Engineer: The target is a DNA-binding protein from Bacillales, possibly just one domain of it: MIPSLEEQLKVVVLTATKEAIEDGRKQLAAREWMSLKEGAVYANVSYNSFIKFRERGLKVFEIDGIKRVSKKEIDIFLEKNSY

The starting binder is a nanobody: QVQLQESGGGLVQAGGSLRLSCATSTHLSDNSEVAWFRQAPGKEREFVAVLNYRFDDTDYANSVKNRFTISRDNAKNTVYLQMNSLKPEDTAVYYCAAGDASKWSPFSSYFENWGQGTQVTVSS

Predicted structure:
Amino acid sequence: MIPSLEEQLKVVVLTATKEAIEDGRKQLAAREWMSLKEGAVYANVSYNSFIKFRERGLKVFEIDGIKRVSKKEIDIFLEKNSY
Amino acid sequence: QVQLQESGGGLVQAGGSLRLSCATSTHLSDNSEVAWFRQAPGKEREFVAVLNYRFDDTDYANSVKNRFTISRDNAKNTVYLQMNSLKPEDTAVYYCAAGDASKWSPFSSYFENWGQGTQVTVSS
């Protein structure tokens, strides 16, 4: 049975979306400093979950009112909280 | 080197609205951030709002949160600051600034490109 046009379009969109997310994650992995949203994507968690990491000890810098998180601090936090 | 030009400033009564525009001379990459700052006479320049181009995430100073909205239109190479419920304490020169997030450092000035500013005056 041939998939419907809608099903074929869903596959194309999902594939392109997955590739774009992975490309963004690779680019973020090459950077030391990220916004909070970028940090959430790098850590592969939701923004809301990532924000709660601050309450659990993730260090967040704030300079001139602008918030940043470092890749190193995210990696340290995730390693300490992995099984 | 990107050039920035603000427009849309002016005189408005308290409770009113204005929309500021920041035109960029070129398309900005996904590593870019554009921020609005403001400076009242005799005061230090302060942060207002920032937009990160990678995921279009935004953040705001507490004093303007829920009243101001930063957004962009990529087709026009323009970043906007929609200012609602304006108060006399919002009176300032407003500047847009652009920086490359990949070059960010906690020890140096990050925003390398600044506009000339646009005056916003809110009368009581």
């Amino acid at each position: 049975m041939i998939p419907s046009l809608e099903e074929q379009l869903k596959v194309v969109v999902l594939t392109a979306t997955k590739e774009a997310i992975e490309d963004g994650r690779k680019q973020l992995a090459a950077r030391e400093w990220m916004s909070l949203k970028e940090g959430a994507v790098y850590a592969n968690v939701s923004y809301n979950s990532f924000i709660k990491f601050r309450e659990r000890g993730l260090k967040v810098f704030e300079i001139d009112g602008i918030k940043r998180v470092s890749k190193k601090e995210i990696d340290i936090f995730l390693e300490k909280n992995s099984y | 080197q990107v050039q920035l030009q603000e427009s849309g400033g002016g005189l408005v009564q308290a409770g009113g609205s204005l929309r500021l525009s920041c035109a960029t001379s070129t398309h900005l990459s996904d590593n870019s951030e554009v921020a609005w700052f403001r400076q009242a006479p005799g005061k230090e320049r302060e942060f207002v709002a920032v937009l990160n181009y990678r995921f279009d995430d935004t953040d705001y100073a507490n004093s303007v949160k829920n009243r101001f909205t930063i957004s962009r239109d990529n087709a026009k190479n323009t970043v906007y600051l929609q200012m609602n419920s304006l108060k006399p304490e919002d009176t300032a020169v407003y500047y847009c600034a652009a920086g490359d997030a990949s070059k960010w450092s906690p020890f140096s000035s990050y925003f390398e490109n600044w506009g000339q500013g646009t005056q916003v005056t809110v009368s009581s």

How does it sit?

Analyst: All structures and outcomes here are computed predictions about the interface, not measurements. Numbering runs sequentially along each chain. The binder's CDR2 lies against the target's helical residues Leu28, Lys37, Glu38 and Val41. Its CDR3 meets target Trp33, Ile63, Ile66 and Arg68, while framework Phe47 rests on the turn leading into Ile66.

Engineer: The first round mutates the binder's Asn31→Asp in CDR1. Would it hold on more firmly?

Analyst: No, less firmly, by prediction. Either side chain only grazes target Arg31. Opposite charges might attract, but no salt bridge forms, and the contacts leave the decline unexplained.

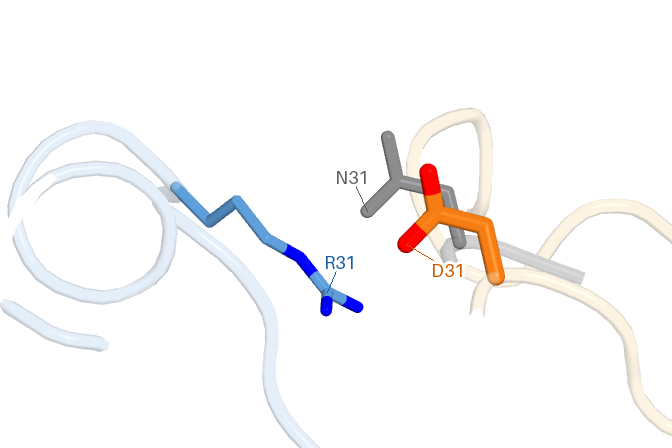
Asn31→Asp beside target Arg31, with the old side chain gray, the new one orange and target residues blue. Dashes in these pictures mark polar contacts in a single prediction; the discussion ignores those that don't recur across predictions.

Engineer: Does Glu33→Met in CDR1, with Asn52→Phe in CDR2, raise, lower or preserve binding?

Analyst: It lowers predicted binding. Glu33 pairs with target Arg68, which neutral methionine cannot do, and Asn52 hydrogen-bonds to target Glu38. The variant has no reliable placement, so blame is hard to assign.

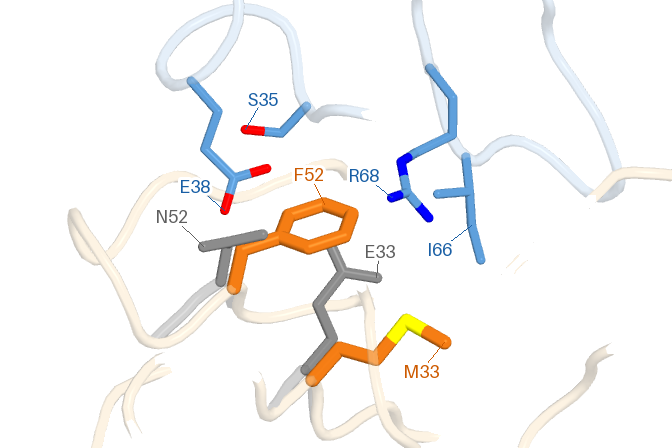
Asn52→Phe and Glu33→Met with target Ser35, Glu38, Ile66 and Arg68.

Engineer: Should I expect a boost from Asn52→Arg with Trp104→Leu in CDR3?

Analyst: No, expect a decline. Trp104 spreads across target Trp33, Ile63 and Arg68, which leucine may be too small to cover. Arginine could also crowd Asn52's place beside target Glu38. The docking is too uncertain to tell.

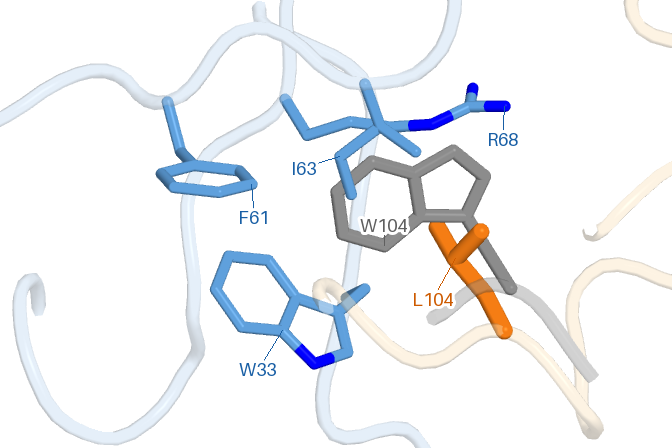
Trp104→Leu with target Trp33, Phe61, Ile63 and Arg68.

Engineer: How does Phe55→Asn in CDR2, with Trp104→Arg, change affinity?

Analyst: It probably lowers it sharply, with no dependable pose predicted. Phe55 covers target Leu28, Lys37, Glu38 and Val41. Both mutations remove aromatic surface, and Arg104 might also repel target Arg68.

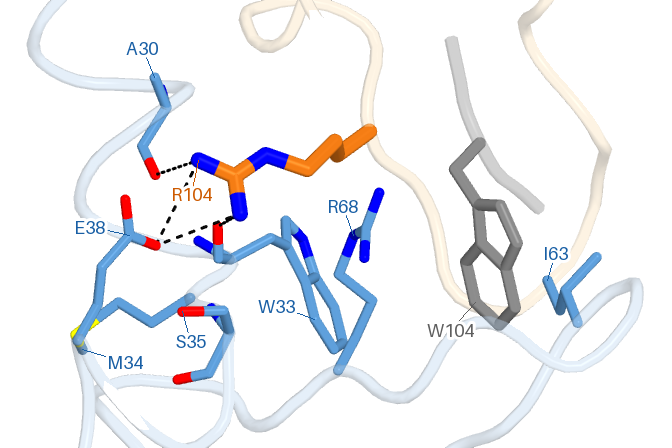
Trp104→Arg with target residues including Trp33, Ile63 and Arg68.

Engineer: Is Arg54→Gly with Asp59→Glu, both in CDR2, a gain or a loss?

Analyst: A predicted loss, and the fit becomes uncertain. Glycine cannot reproduce Arg54's hydrogen bond to target Gln27, packing on Leu28 or salt bridge with Glu38. Glutamate keeps Asp59's charge, but its extra length might disturb the pairing with target Lys67.

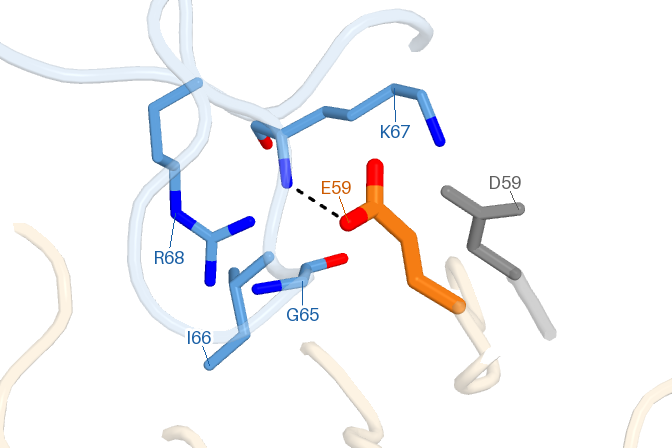
Asp59→Glu with target Gly65, Ile66, Lys67 and Arg68.

Engineer: Would Asn31→Leu with Asn52→Ser tighten the grip?

Analyst: No, the modelled grip is far weaker. Leucine puts a greasy group near target Arg31, and serine may fall short of target Glu38. Without a trustworthy pose, both are guesses.

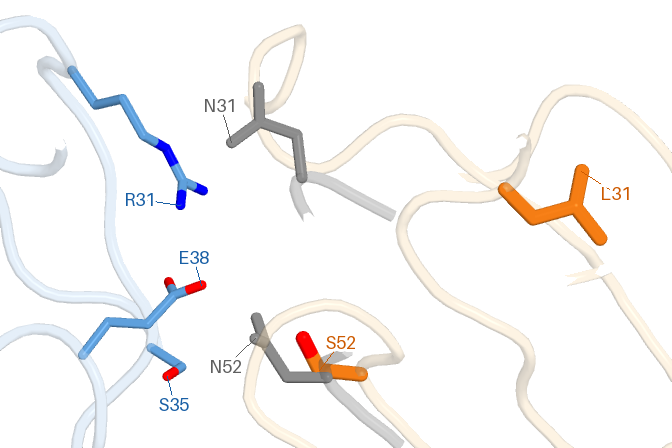
Asn52→Ser and Asn31→Leu with target Arg31, Ser35 and Glu38.

Engineer: What does Asn52→Phe with Phe107→Lys in CDR3 do to binding?

Analyst: It raises predicted binding, and this becomes the running best. Phe52 trades the hydrogen bond to target Glu38 for packing against Ser35, Ile66 and Arg68. The binder's Phe55 backbone now bonds to target Lys37, and its Asp57 to the backbone of target Leu36. Position 107 has no consistent contact either way. The ring seems the likelier contributor, casting suspicion on Met33 earlier, though neither mutation is isolated.

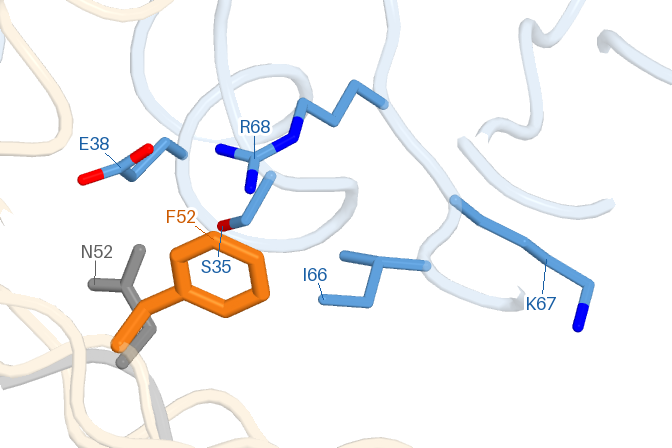
Asn52→Phe with target Ser35, Glu38, Ile66, Lys67 and Arg68.

Engineer: Is a boost likely from Phe52→Val with Ser102→Ile in CDR3?

Analyst: No, expect a steep decline. Valine keeps target Ser35 but loses Ile66 and Arg68, suggesting that hydrophobicity needs reach here. Ile102 also merely brushes target Arg31, where serine packs against it.

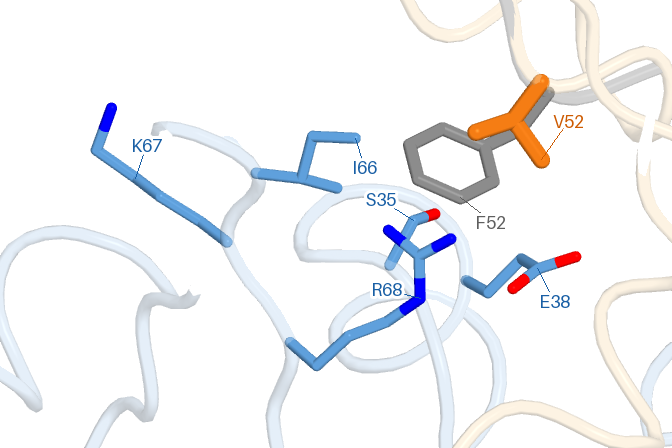
Phe52→Val with target Ser35, Glu38, Ile66, Lys67 and Arg68.

Engineer: What happens to affinity with Val50→Tyr and Asp59→Gly in CDR2?

Analyst: It probably falls a long way, and the predicted placement is unreliable. Val50 sits against target Ile66, where tyrosine may not fit, while glycine cannot keep the salt bridge to target Lys67.

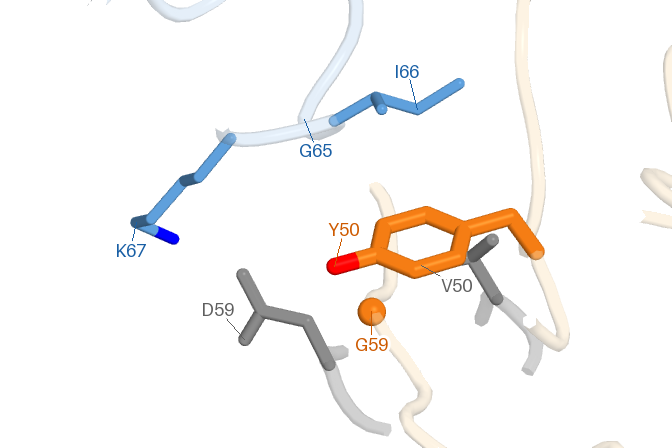
Val50→Tyr and Asp59→Gly with target Gly65, Ile66 and Lys67.

Engineer: Gain or loss for Phe52→Asn with Glu112→Asp in CDR3?

Analyst: Seemingly a loss, as modelled. Asn52 only skims target Ser35 and Glu38, and the bonds to target Leu36 and Lys37 that arrived with Phe52 disappear. Neither acid at 112 has a steady contact, so I infer that the ring helps seat CDR2.

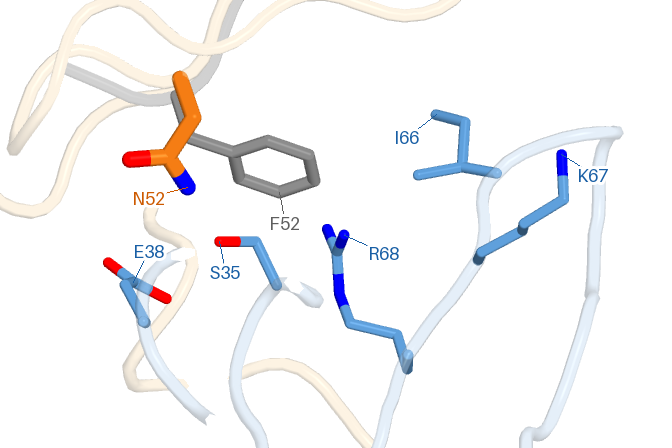
Phe52→Asn with target Ser35, Glu38, Ile66, Lys67 and Arg68.

Engineer: Would Phe55→Asn with Ser102→Asn hold the target more firmly?

Analyst: No, much less firmly in the prediction. Asn55 loses target Leu28 and Val41 and hardly reaches Lys37 or Glu38, while Asn102 loosens from target Arg31. Neighbouring CDR2 hydrogen bonds go too. Framework Phe37 gains a contact with target Asp64, evidently too little to compensate.

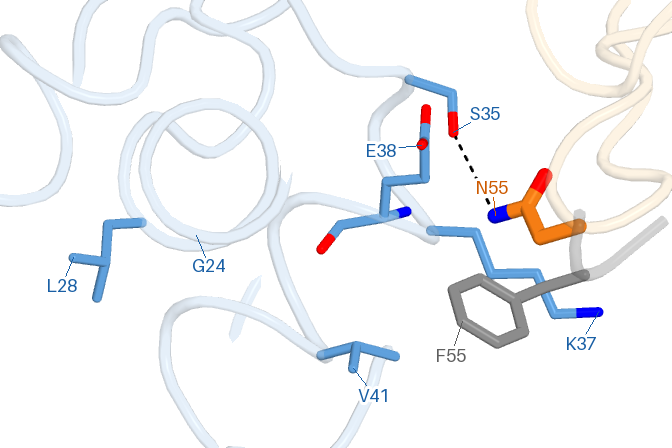
Phe55→Asn with target residues including Leu28, Lys37, Glu38 and Val41.

Engineer: Does Pro106→Phe in CDR3 raise, lower or preserve binding?

Analyst: It lowers predicted binding. Proline touches target Trp33 and Ile63, and phenylalanine keeps only Trp33. The binder's Asn31 gains a hydrogen bond to target Arg31, but CDR2 loses bonds to target Ser35 and Lys37. The larger ring may shift the whole binder.

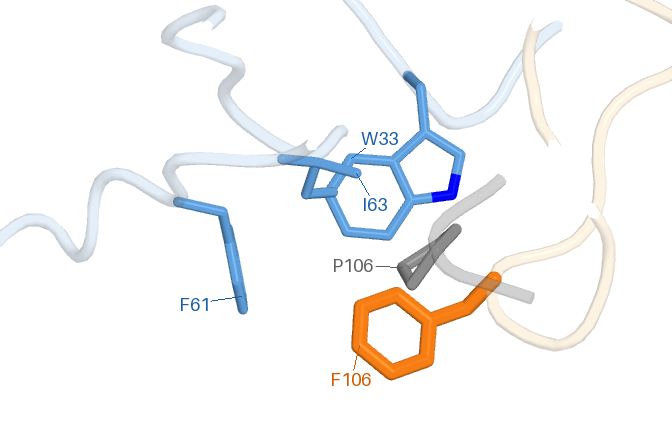
Pro106→Phe with target Trp33, Phe61 and Ile63.

Engineer: Should Asp57→Asn in CDR2 give a boost?

Analyst: No, expect about the same, so the running best keeps aspartate. Asparagine retains the hydrogen bond to target Ser35 and packing on Lys37, though bonds to the Leu36 and Lys37 backbone go. The charge appears dispensable.

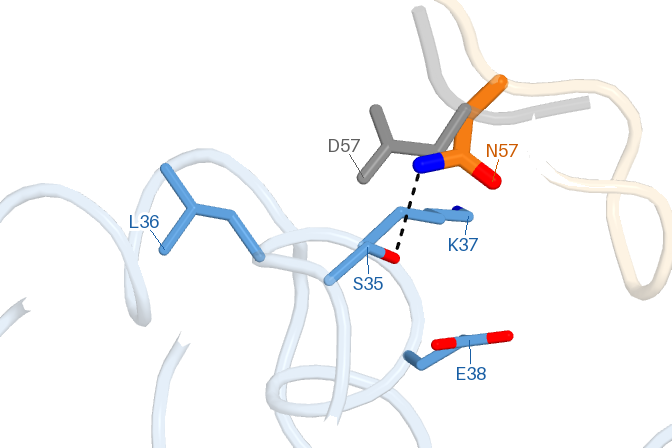
Asp57→Asn with target Ser35, Leu36, Lys37 and Glu38.

Engineer: How does Phe55→Tyr with Asp57→Glu affect affinity?

Analyst: It probably raises it, and the predicted gain makes this the running best. Tyr55 stays on target Lys37, Glu38 and Val41 but leaves Leu28. Glu57 keeps bonds to target Ser35 and the Lys37 backbone, while Phe52 slips off target Arg68. Contacts are lost rather than added, so they don't explain the improvement, and neither mutation earns sole credit.

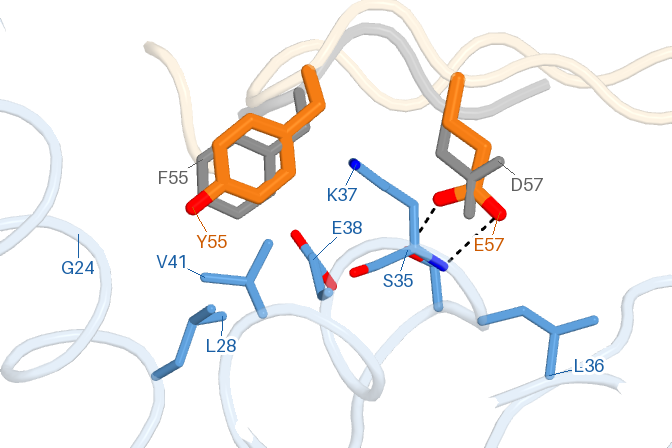
Phe55→Tyr and Asp57→Glu with target residues including Leu28, Ser35, Lys37, Glu38 and Val41.

Engineer: Is Tyr55→Arg a gain or a loss?

Analyst: A predicted loss. Arginine still lies along target Lys37 and Val41, but loses Glu38 despite their opposite charges. The binder's Ser102 also leaves target Arg31. A flat ring probably suits this surface better than a flexible cation beside lysine.

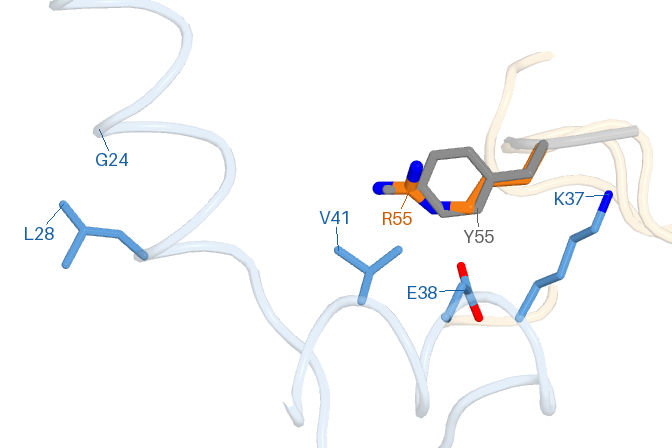
Tyr55→Arg with target Gly24, Leu28, Lys37, Glu38 and Val41.

Engineer: Would Pro106→Phe, now alongside Tyr55 and Glu57, strengthen the hold?

Analyst: Yes, the predicted hold is firmer, and the mutation is kept. Where proline touches target Trp33, phenylalanine settles against Glu32 and Ser70. The binder's Asn31 bonds to target Arg31, Phe37 meets target Asp64 and Arg54 packs on target Gln27, although Trp104 leaves target Ile63. Since the same mutation hurts earlier, the altered CDR2 presumably allows a pose that accommodates the ring.

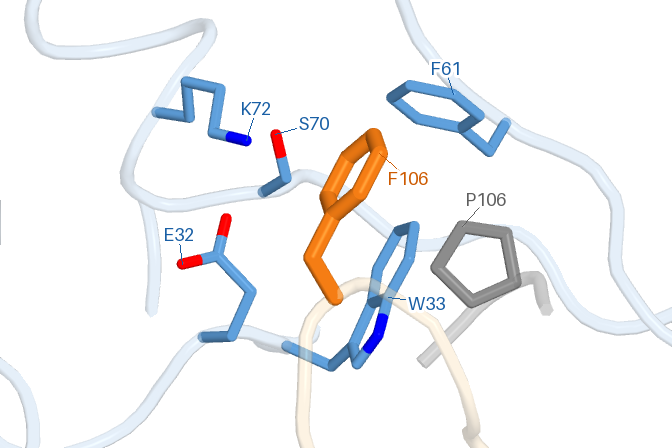
Pro106→Phe, with the old binder laid onto the new pose, among target Glu32, Trp33, Phe61, Ser70 and Lys72.

Engineer: Which design is best overall?

Analyst: That one, carrying Asn52→Phe, Phe55→Tyr, Asp57→Glu, Pro106→Phe and Phe107→Lys. It is predicted to bind far better than the start, with a confidently modelled interface: QVQLQESGGGLVQAGGSLRLSCATSTHLSDNSEVAWFRQAPGKEREFVAVLFYRYDETDYANSVKNRFTISRDNAKNTVYLQMNSLKPEDTAVYYCAAGDASKWSFKSSYFENWGQGTQVTVSS

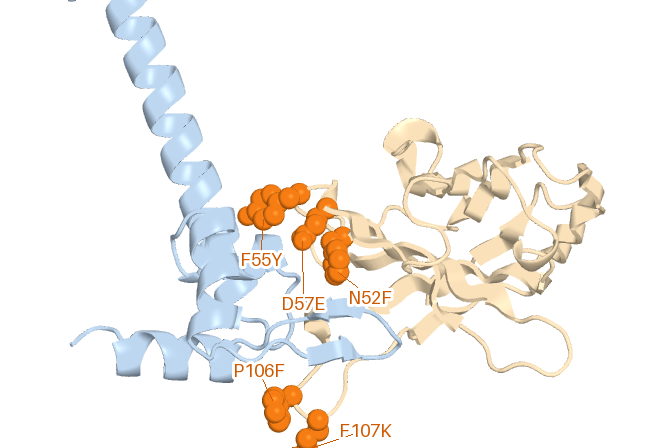
The final complex, target pale blue and binder pale orange, with side chains that differ from the start as orange spheres.

Engineer: What does this target want from a binder?

Analyst: The predictions favor aromatic side chains at binder position 52, against target Ser35 and Ile66; at 55, over target Lys37, Glu38 and Val41; and at 104, on target Trp33 and Arg68. Phe106 helps only with the Tyr55 and Glu57 pair in place. Position 57 suits a hydrogen-bonding partner for target Ser35, charged or not.

They also favor keeping Glu33 and Asp59 opposite target Arg68 and Lys67, Arg54 against target Gln27 and Leu28, and compact Val50 on target Ile66, though these are only ever mutated alongside another position. They argue against shrinking the aromatic anchors, replacing them with arginine, or adding a charge just because its opposite lies nearby.